Biochemist: The target is a bacterial addiction module toxin of the HicA family: MGRLAGFDYRTVSRRLKKFGFEFCWQAAGSHEIWFCRKSGRYTTIPNHPGDLPEGTLRAILKQAGISPDEFLKK

The starting antibody Fv is: VH: QVQLVQSGAEVKKPGSSVKVSCKASGYTFSDYLIEWVRQAPGQGLEWMGIIYPVDDFADYNQRFKGRVTITADESTSTAYMELSSLRSEDTAVYYCARSSYNRAGHLDLWGQGTLVTVSS VL: DIVMTQTPLSLSVTPGQPASISCRSSQSIVNNFYITGLHWYLQKPGQSPQLLIYEVSNRFSGVPDRFSGSGSGTDFTLKISRVEAEDVGVYYCMQLYKGKGTFGQGTKLEIK

Backbone model:
Amino acid sequence: MGRLAGFDYRTVSRRLKKFGFEFCWQAAGSHEIWFCRKSGRYTTIPNHPGDLPEGTLRAILKQAGISPDEFLKK
Amino acid sequence: QVQLVQSGAEVKKPGSSVKVSCKASGYTFSDYLIEWVRQAPGQGLEWMGIIYPVDDFADYNQRFKGRVTITADESTSTAYMELSSLRSEDTAVYYCARSSYNRAGHLDLWGQGTLVTVSS
Amino acid sequence: DIVMTQTPLSLSVTPGQPASISCRSSQSIVNNFYITGLHWYLQKPGQSPQLLIYEVSNRFSGVPDRFSGSGSGTDFTLKISRVEAEDVGVYYCMQLYKGKGTFGQGTKLEIK
């Protein structure tokens, strides 16, 4: 519900690190592939200035297996 | 049924443009990428570019720089590839294929191909 | 630009005999977590390409176990233990590094 607005690359990557994600390799453009050894999951984060669109952050979290509620607690 | 269905064959004149559509069905479109690959008659496969439908980001093979545009419409689950300033050497079958959102190049589903013929 | 070089470019095989196709990349394509984005595709006559092997050695769903992939670093191999008539077509290796893909030239397999 709009609660995923106002998050930039720095904030998203920092919170995903708390969930065990690490930078894995560079993808197309500014896209970075991140991996969590514990869950075996990948997610892809655009690394460019400004806030991520809410839809993009929602997709990042879905691929990472992280609910919006879990993400927002960090 | 999980599939990618492309628009029909086209005959074009040099200097014009072509826009090929690729409609996805049977899966969640925004969970995957779409990549475009072409094959000239009697030749091998040539990668053209990629789109992330979720954030509408596209990237391209440098050989097509300035002539190719890849787009996606989530509401219709359709990707598009437009190639401009057509030349006779652009005559080819154009394929769309999907790949895992996180591991591009893992092309597990292909469209049927669209023949584009460029002749005067 | 990463160049993918396949050898041989053409192969004529008696049914029941093995076949081996080599693919070499112009530079390493290994990622930080041991995954190598090297894939193999088969294009049968008159058809779209189909995925055979992904990430070097993993058979895609429905691919017969007579197909196997191996390799590391820059050198990769697709093997068919016993060639059958339905294996006819053109085989391509493919990589995608930093979001830009490259196919090998293809290897045409024929039955003799």

How does it sit?

Structural biologist: Nothing here has been made or tested; structures and outcomes alike are predictions. Numbering is sequential along each chain, and I label binder residues heavy or light. In CDR-H3, heavy Asn102 hydrogen-bonds to the target strand carrying Tyr42 and Thr44. CDR-H2 gathers around target His31, heavy Asp31 forms a salt bridge with target Lys62, and CDR-L1 covers target Cys24, Trp25 and Phe35.

Biochemist: Take that as the working design. Is a mutant with heavy asparagine 102 to serine and light glycine 99 to tyrosine likely to gain or lose affinity?

Structural biologist: Likely to lose it. The mutant has no reliable pose, so I can only infer why. Serine may be too short for the asparagine's hydrogen bonds to target Tyr42, Thr44 and Gln63, and tyrosine may crowd target Ala27 and Ala28.

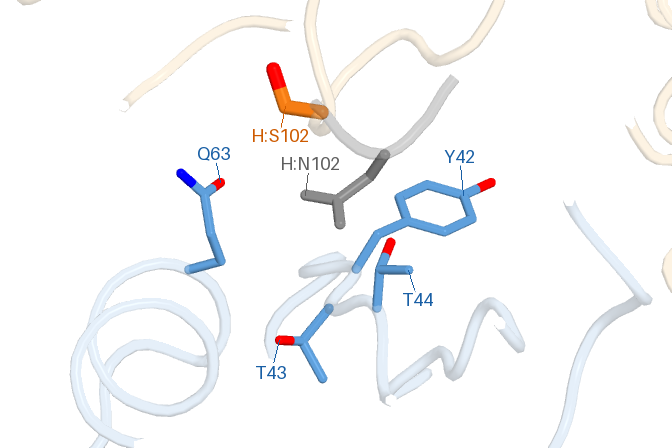
Heavy asparagine 102 to serine on the earlier pose, with the old side chain gray, the new one orange, and target Tyr42, Thr43, Thr44 and Gln63 blue. Each close-up shows one of several predicted models, with close polar atoms joined by dashes; the text counts only contacts that most of the models share.

Biochemist: Estimate whether heavy tyrosine 52 to arginine with heavy phenylalanine 57 to asparagine improves, impairs or maintains binding.

Structural biologist: It likely impairs it. Both rings rest against target Ala28 and His31. Polar replacements probably cover that patch poorly, though their placement is uncertain.

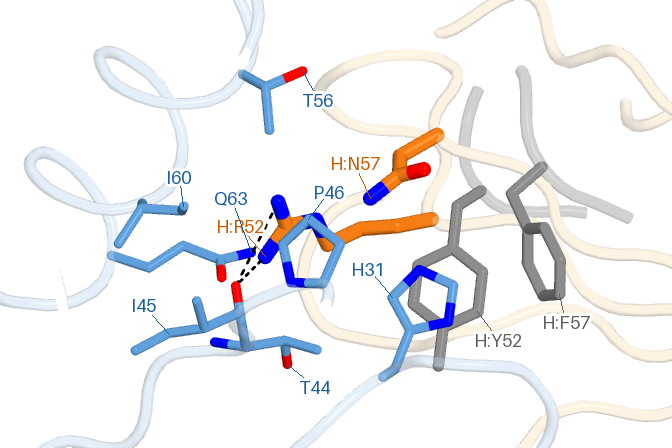
Heavy tyrosine 52 to arginine and phenylalanine 57 to asparagine, near target His31 and Thr44.

Biochemist: Should I expect heavy isoleucine 50 to valine with light phenylalanine 33 to leucine to boost binding?

Structural biologist: No, expect little change. Valine, like isoleucine, only grazes target Ala28. Leucine keeps the ring's contacts with target Glu22, Cys24 and Phe35 but misses Arg37. Heavy Asn102 also loses its bonds to the target backbone, with no evident net cost.

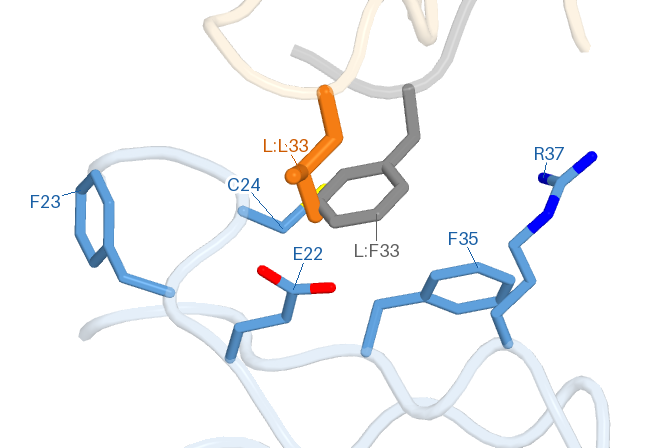
Light phenylalanine 33 to leucine, beside target Glu22, Cys24, Phe35 and Arg37.

Biochemist: I'm deciding whether to order heavy valine 54 to alanine with heavy asparagine 102 to glycine. Better or worse than the working design?

Structural biologist: Worse; predicted binding drops, and no dependable pose emerges. Alanine trims a side chain that meets target Ala59, while glycine removes the amide bonding to the target strand and may loosen CDR-H3.

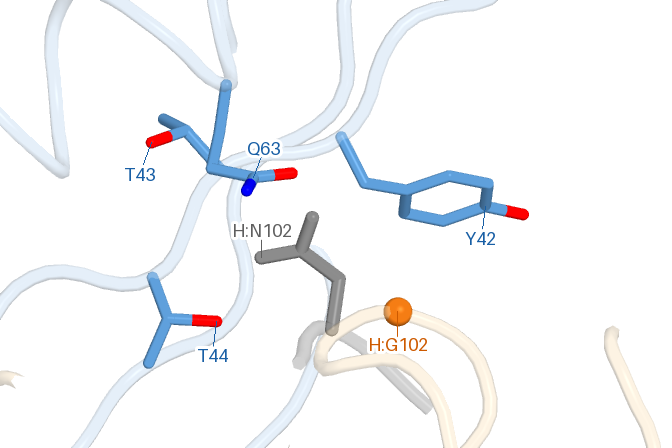
Heavy asparagine 102 to glycine on the earlier pose, with target Tyr42, Thr44 and Gln63.

Biochemist: Assess heavy arginine 103 to tyrosine with light glycine 99 to isoleucine: a gain or loss of affinity?

Structural biologist: Likely a loss. The arginine lies against target Tyr42, and the glycine skims target Gln26 through Ala28. A stiff ring and a branched side chain may fit those spaces badly, but the pose is too uncertain to tell.

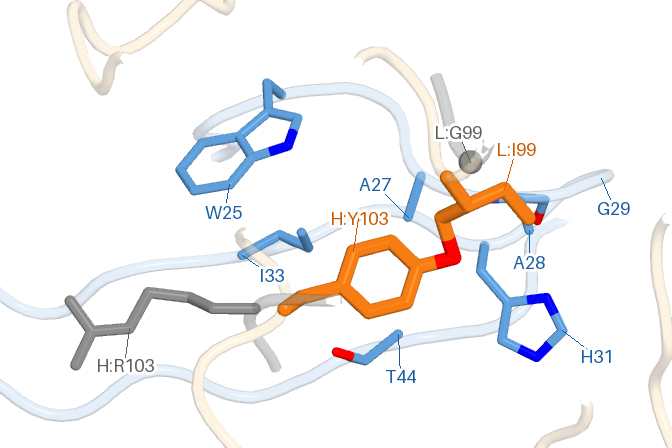
Heavy arginine 103 to tyrosine and light glycine 99 to isoleucine on the earlier pose, with target Trp25, Ala28 and Ile33.

Biochemist: Would heavy aspartate 55 to methionine with heavy phenylalanine 57 to histidine improve, impair or maintain binding?

Structural biologist: Likely impair it. Methionine gives up the carboxylate that bonds to target His31, and histidine offers a smaller, more polar ring to target Ala28 and Gly29. Either could matter, and the mutant cannot be placed with confidence.

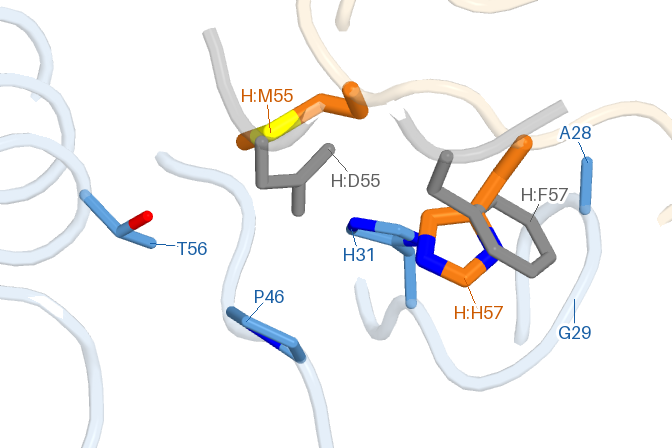
Heavy aspartate 55 to methionine and phenylalanine 57 to histidine, near target Ala28, His31 and Thr56.

Biochemist: Should I expect a boost from heavy glycine 105 to phenylalanine with light asparagine 31 to aspartate?

Structural biologist: Yes, a large boost is likely. The glycine has no lasting contact, whereas the new ring lies against target Tyr42. Light Asp31 gives up the asparagine's packing with target Trp25 and only brushes Cys24 and Tyr42.

The pose also shifts: heavy Tyr52 moves from target Ala28 and His31 to Ile33, heavy Val54 reaches target Thr44, and heavy Ser30 bonds to target Lys62. Burying aromatic surface is a plausible cause, though the substitutions cannot be separated. Both enter the working design.

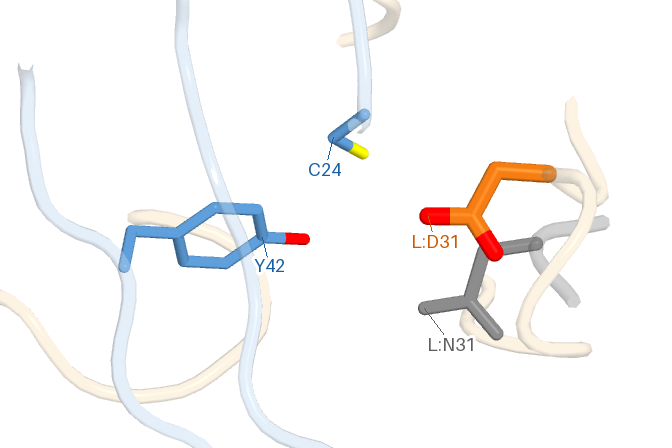
Light asparagine 31 to aspartate near target Cys24 and Tyr42, with the old binder laid onto the new pose.

Biochemist: Suppose I order heavy valine 54 to lysine with light aspartate 31 to glutamate. Does it bind better or worse?

Structural biologist: Far worse, by prediction, with no trustworthy pose. The valine nestles among target Thr44, Pro46, Ala59 and Ile60, a largely nonpolar patch that probably resists a long, charged side chain. The glutamate lengthens a residue with only marginal contacts, and its share is unclear.

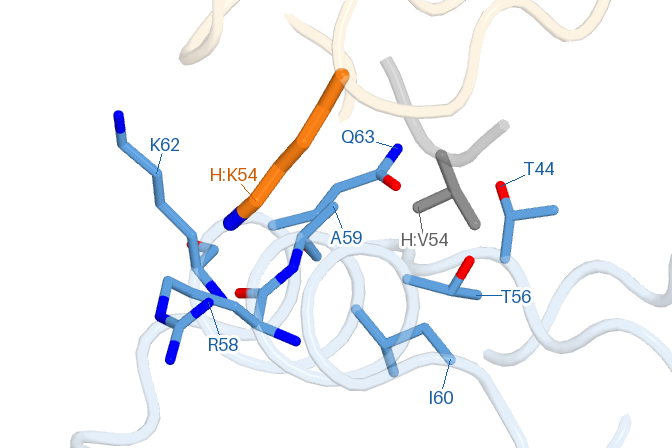
Heavy valine 54 to lysine on the earlier pose, with target Thr44, Ala59, Ile60 and Lys62.

Biochemist: Is heavy serine 30 to aspartate with heavy valine 54 to alanine likely to gain or lose affinity?

Structural biologist: Likely to lose a great deal. Despite its charge, aspartate only skims target Lys62, losing the serine's hydrogen bond. Alanine withdraws from the valine's patch, presumably leaving it unfilled, and heavy Asp55 loses its bond to target Thr56.

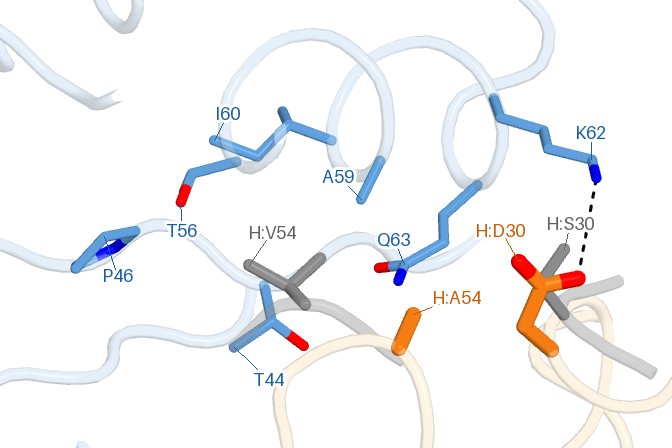
Heavy serine 30 to aspartate and valine 54 to alanine, with target Thr44, Ala59, Ile60 and Lys62.

Biochemist: Estimate how heavy tyrosine 52 to leucine with light lysine 98 to arginine affects binding.

Structural biologist: It likely impairs it severely. The tyrosine sits on target Ile33, and the lysine lies along target Trp25. Leucine may lack the reach, and arginine's broad tip may fit differently, but there is no reliable pose to check.

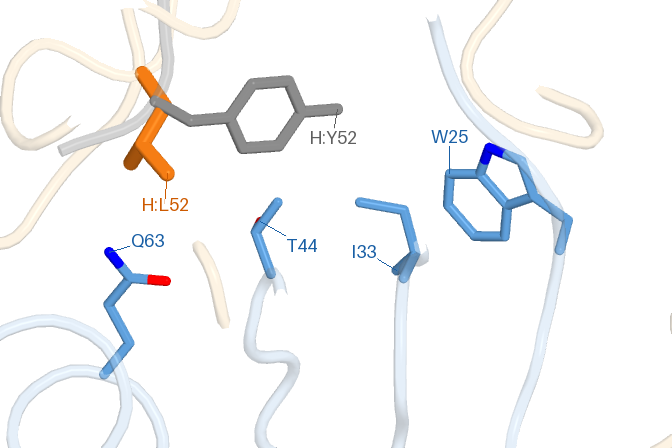
Heavy tyrosine 52 to leucine, near target Trp25, Ile33 and Thr44.

Biochemist: Should heavy serine 30 to glutamate with light phenylalanine 33 to isoleucine boost binding?

Structural biologist: No, expect a decline. Glutamate turns the hydrogen bond with target Lys62 into a salt bridge. Isoleucine retains target Cys24, Phe35 and Arg37 while trading Glu22 for Tyr42. These contacts look reasonable and don't explain the decline.

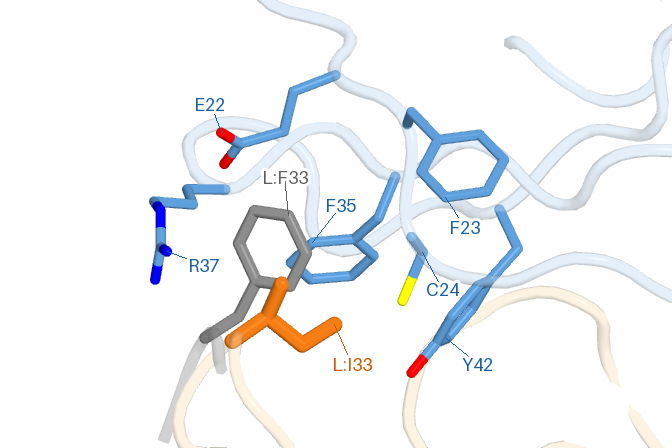
Light phenylalanine 33 to isoleucine, among target Glu22, Cys24, Phe35, Arg37 and Tyr42.

Biochemist: I'm considering ordering heavy asparagine 102 to proline with light asparagine 32 to lysine. Better or worse?

Structural biologist: Better; predicted binding improves. In the shifted pose, both asparagines make only glancing contacts. The proline pairs its backbone with that of target Tyr42 and leans on Gln63, while the lysine bonds to the backbone of target Phe23.

Heavy Tyr101 gains hydrogen bonds to target Thr44, although heavy Ser30 and Arg103 lose theirs to target Lys62 and Gly40. Proline restricts its backbone and may hold the loop in a shape that suits the strand. Both substitutions are carried forward.

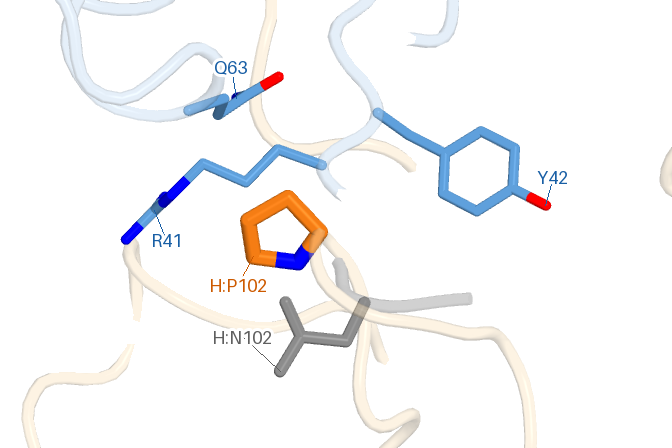
Heavy asparagine 102 to proline near target Arg41, Tyr42 and Gln63, with the old binder laid onto the new pose.

Biochemist: Assess whether heavy aspartate 59 to serine with heavy tyrosine 101 to threonine gains or loses affinity.

Structural biologist: A large loss is likely. The tyrosine lies across target Tyr42 and Thr43 and hydrogen-bonds to Thr44 and Gln63, bridging strand and helix; the aspartate touches target Ala28. Neither replacement holds a steady contact, probably for lack of reach, and heavy Pro102 loses its backbone pairing too.

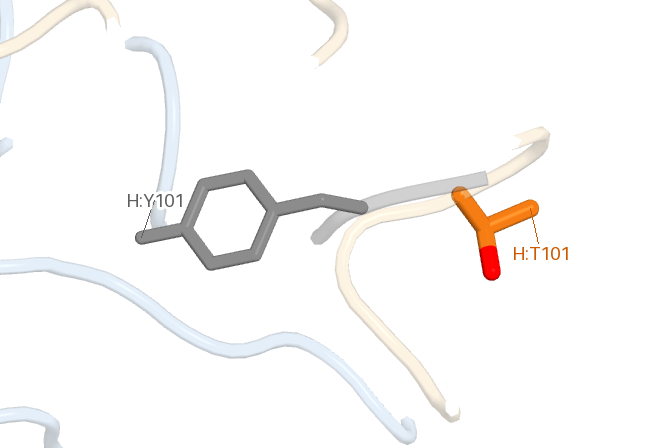
Heavy tyrosine 101 to threonine, with the old binder laid onto the new pose and no target residue near enough to draw.

Biochemist: Does heavy arginine 103 to serine with light glycine 99 to aspartate improve, impair or maintain binding?

Structural biologist: It likely impairs it. Serine removes a positive charge close to target Arg41, but also the packing there and a bond to the backbone of target Ser39. Aspartate presses against target Trp25, while light Lys98 loses its backbone bond to that residue. The losses may outweigh any relief from repulsion.

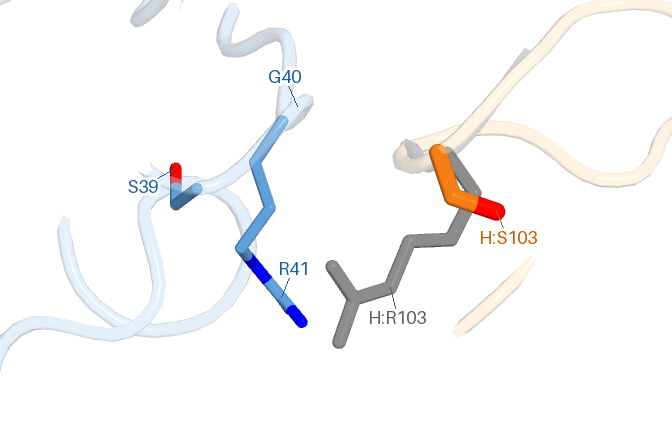
Heavy arginine 103 to serine, beside target Ser39, Gly40 and Arg41.

Biochemist: Should I expect heavy aspartate 55 to glutamate with heavy tyrosine 101 to leucine to boost binding?

Structural biologist: No, expect a decline. Glutamate keeps the bonds to target His31 and Thr56 and adds His48. Leucine, with neither ring nor hydroxyl, merely brushes target Gln63. I suspect that losing the tyrosine's network dominates.

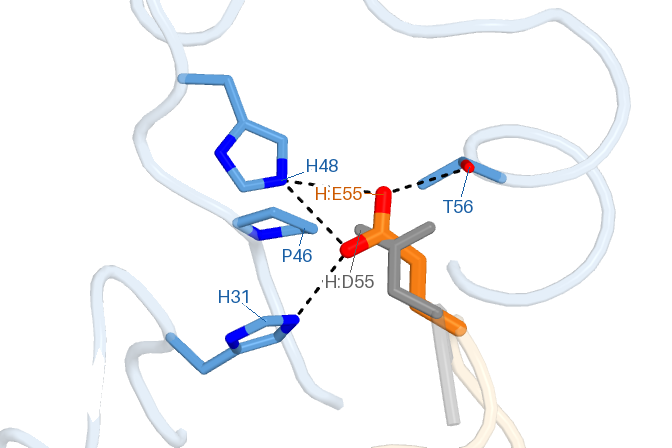
Heavy aspartate 55 to glutamate, with target His31, Pro46, His48 and Thr56.

Biochemist: If I order heavy phenylalanine 57 to serine with light aspartate 31 to leucine, does it bind better or worse than the working design?

Structural biologist: Much worse; predicted binding drops sharply. The ring covers target Ala27, His31 and Thr44, whereas serine offers just a hydrogen bond to His31. Leucine picks up target Trp25, but that apparently cannot make up for the uncovered surface.

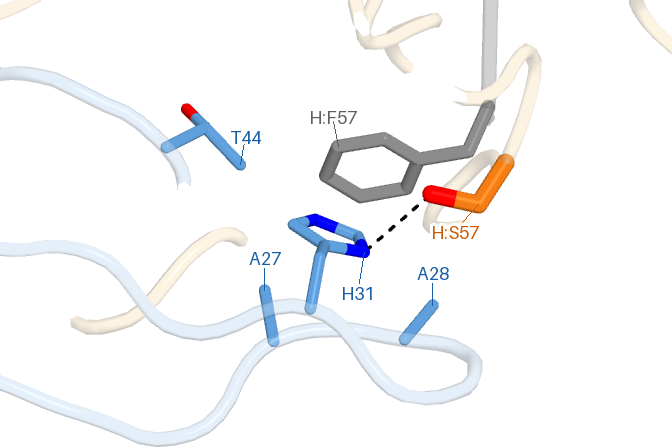
Heavy phenylalanine 57 to serine, near target Ala27, Ala28, His31 and Thr44.

Biochemist: Is heavy proline 53 to glutamine with light lysine 98 to phenylalanine likely to gain or lose affinity?

Structural biologist: Likely to lose it. Phenylalanine still meets target Trp25, but the lysine's backbone hydrogen bond is gone. Glutamine, like proline, hardly reaches target Gln63, so any cost there may come from a looser CDR-H2.

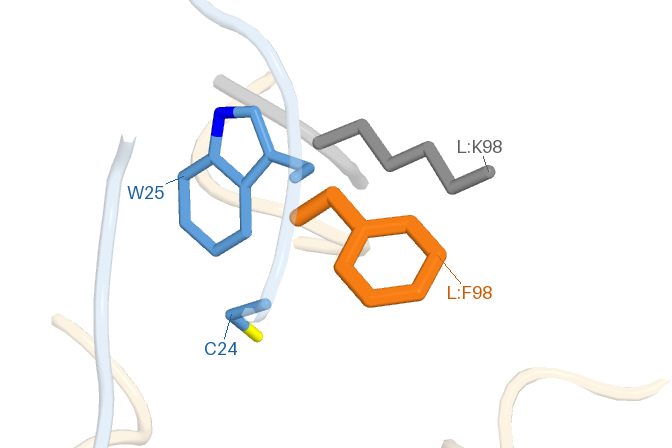
Light lysine 98 to phenylalanine, beside target Cys24 and Trp25.

Biochemist: Estimate whether heavy valine 54 to alanine with heavy aspartate 55 to phenylalanine improves, impairs or maintains binding.

Structural biologist: It likely improves it. Alanine again retreats from the nonpolar patch, and the aspartate's bonds to target His31 and Thr56 disappear. This time, though, the neighbouring phenylalanine spreads over target Thr44, Thr56, Ala59, Ile60 and Gln63. The ring seems to take over the valine's job, perhaps using room that alanine frees; the earlier alanine mutants have no such replacement. Both substitutions are kept.

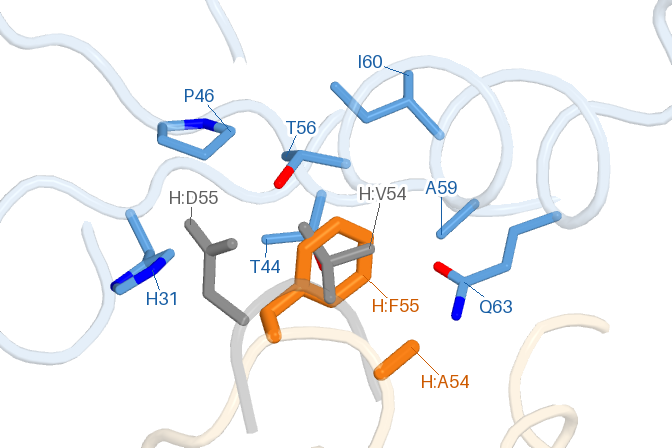
Heavy valine 54 to alanine and aspartate 55 to phenylalanine, with target Thr44, Thr56, Ala59, Ile60 and Gln63.

Biochemist: Which design comes out best overall?

Structural biologist: That one, predicted to bind far better than the start. It carries heavy Ala54, Phe55, Pro102 and Phe105, with light Asp31 and Lys32: VH: QVQLVQSGAEVKKPGSSVKVSCKASGYTFSDYLIEWVRQAPGQGLEWMGIIYPAFDFADYNQRFKGRVTITADESTSTAYMELSSLRSEDTAVYYCARSSYPRAFHLDLWGQGTLVTVSS VL: DIVMTQTPLSLSVTPGQPASISCRSSQSIVDKFYITGLHWYLQKPGQSPQLLIYEVSNRFSGVPDRFSGSGSGTDFTLKISRVEAEDVGVYYCMQLYKGKGTFGQGTKLEIK

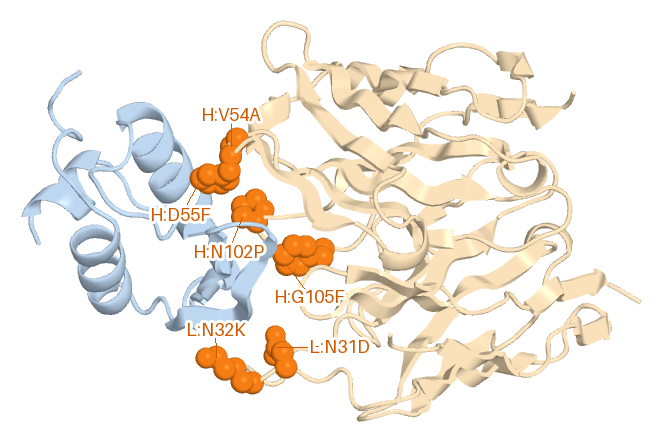
The whole final complex, with the target pale blue, the binder pale orange, and side chains that differ from the start as orange spheres.

Biochemist: So what does this target want from a binder?

Structural biologist: The predictions favor aromatic coverage of its strands and helix: heavy Phe105 on target Trp25 and Tyr42, heavy Phe55 on target Ala59 and Ile60, heavy Phe57 around target His31, and heavy Tyr52 on target Ile33. At the centre, they favor heavy Tyr101, which both packs and hydrogen-bonds, beside heavy Pro102 pairing with the target backbone.

Around the rim, they favor heavy Asp31 opposite target Lys62, light Lys32 and Lys98 at target Phe23 and Trp25, and light Phe33 against target Phe35, where leucine seems tolerated in the starting pose.

They argue against replacing the rings at heavy 52, 57 and 101, enlarging light Gly99, putting lysine at heavy 54, or shrinking that residue without a neighbour to fill the space. Since the substitutions all come in pairs, each preference at a single position remains an inference.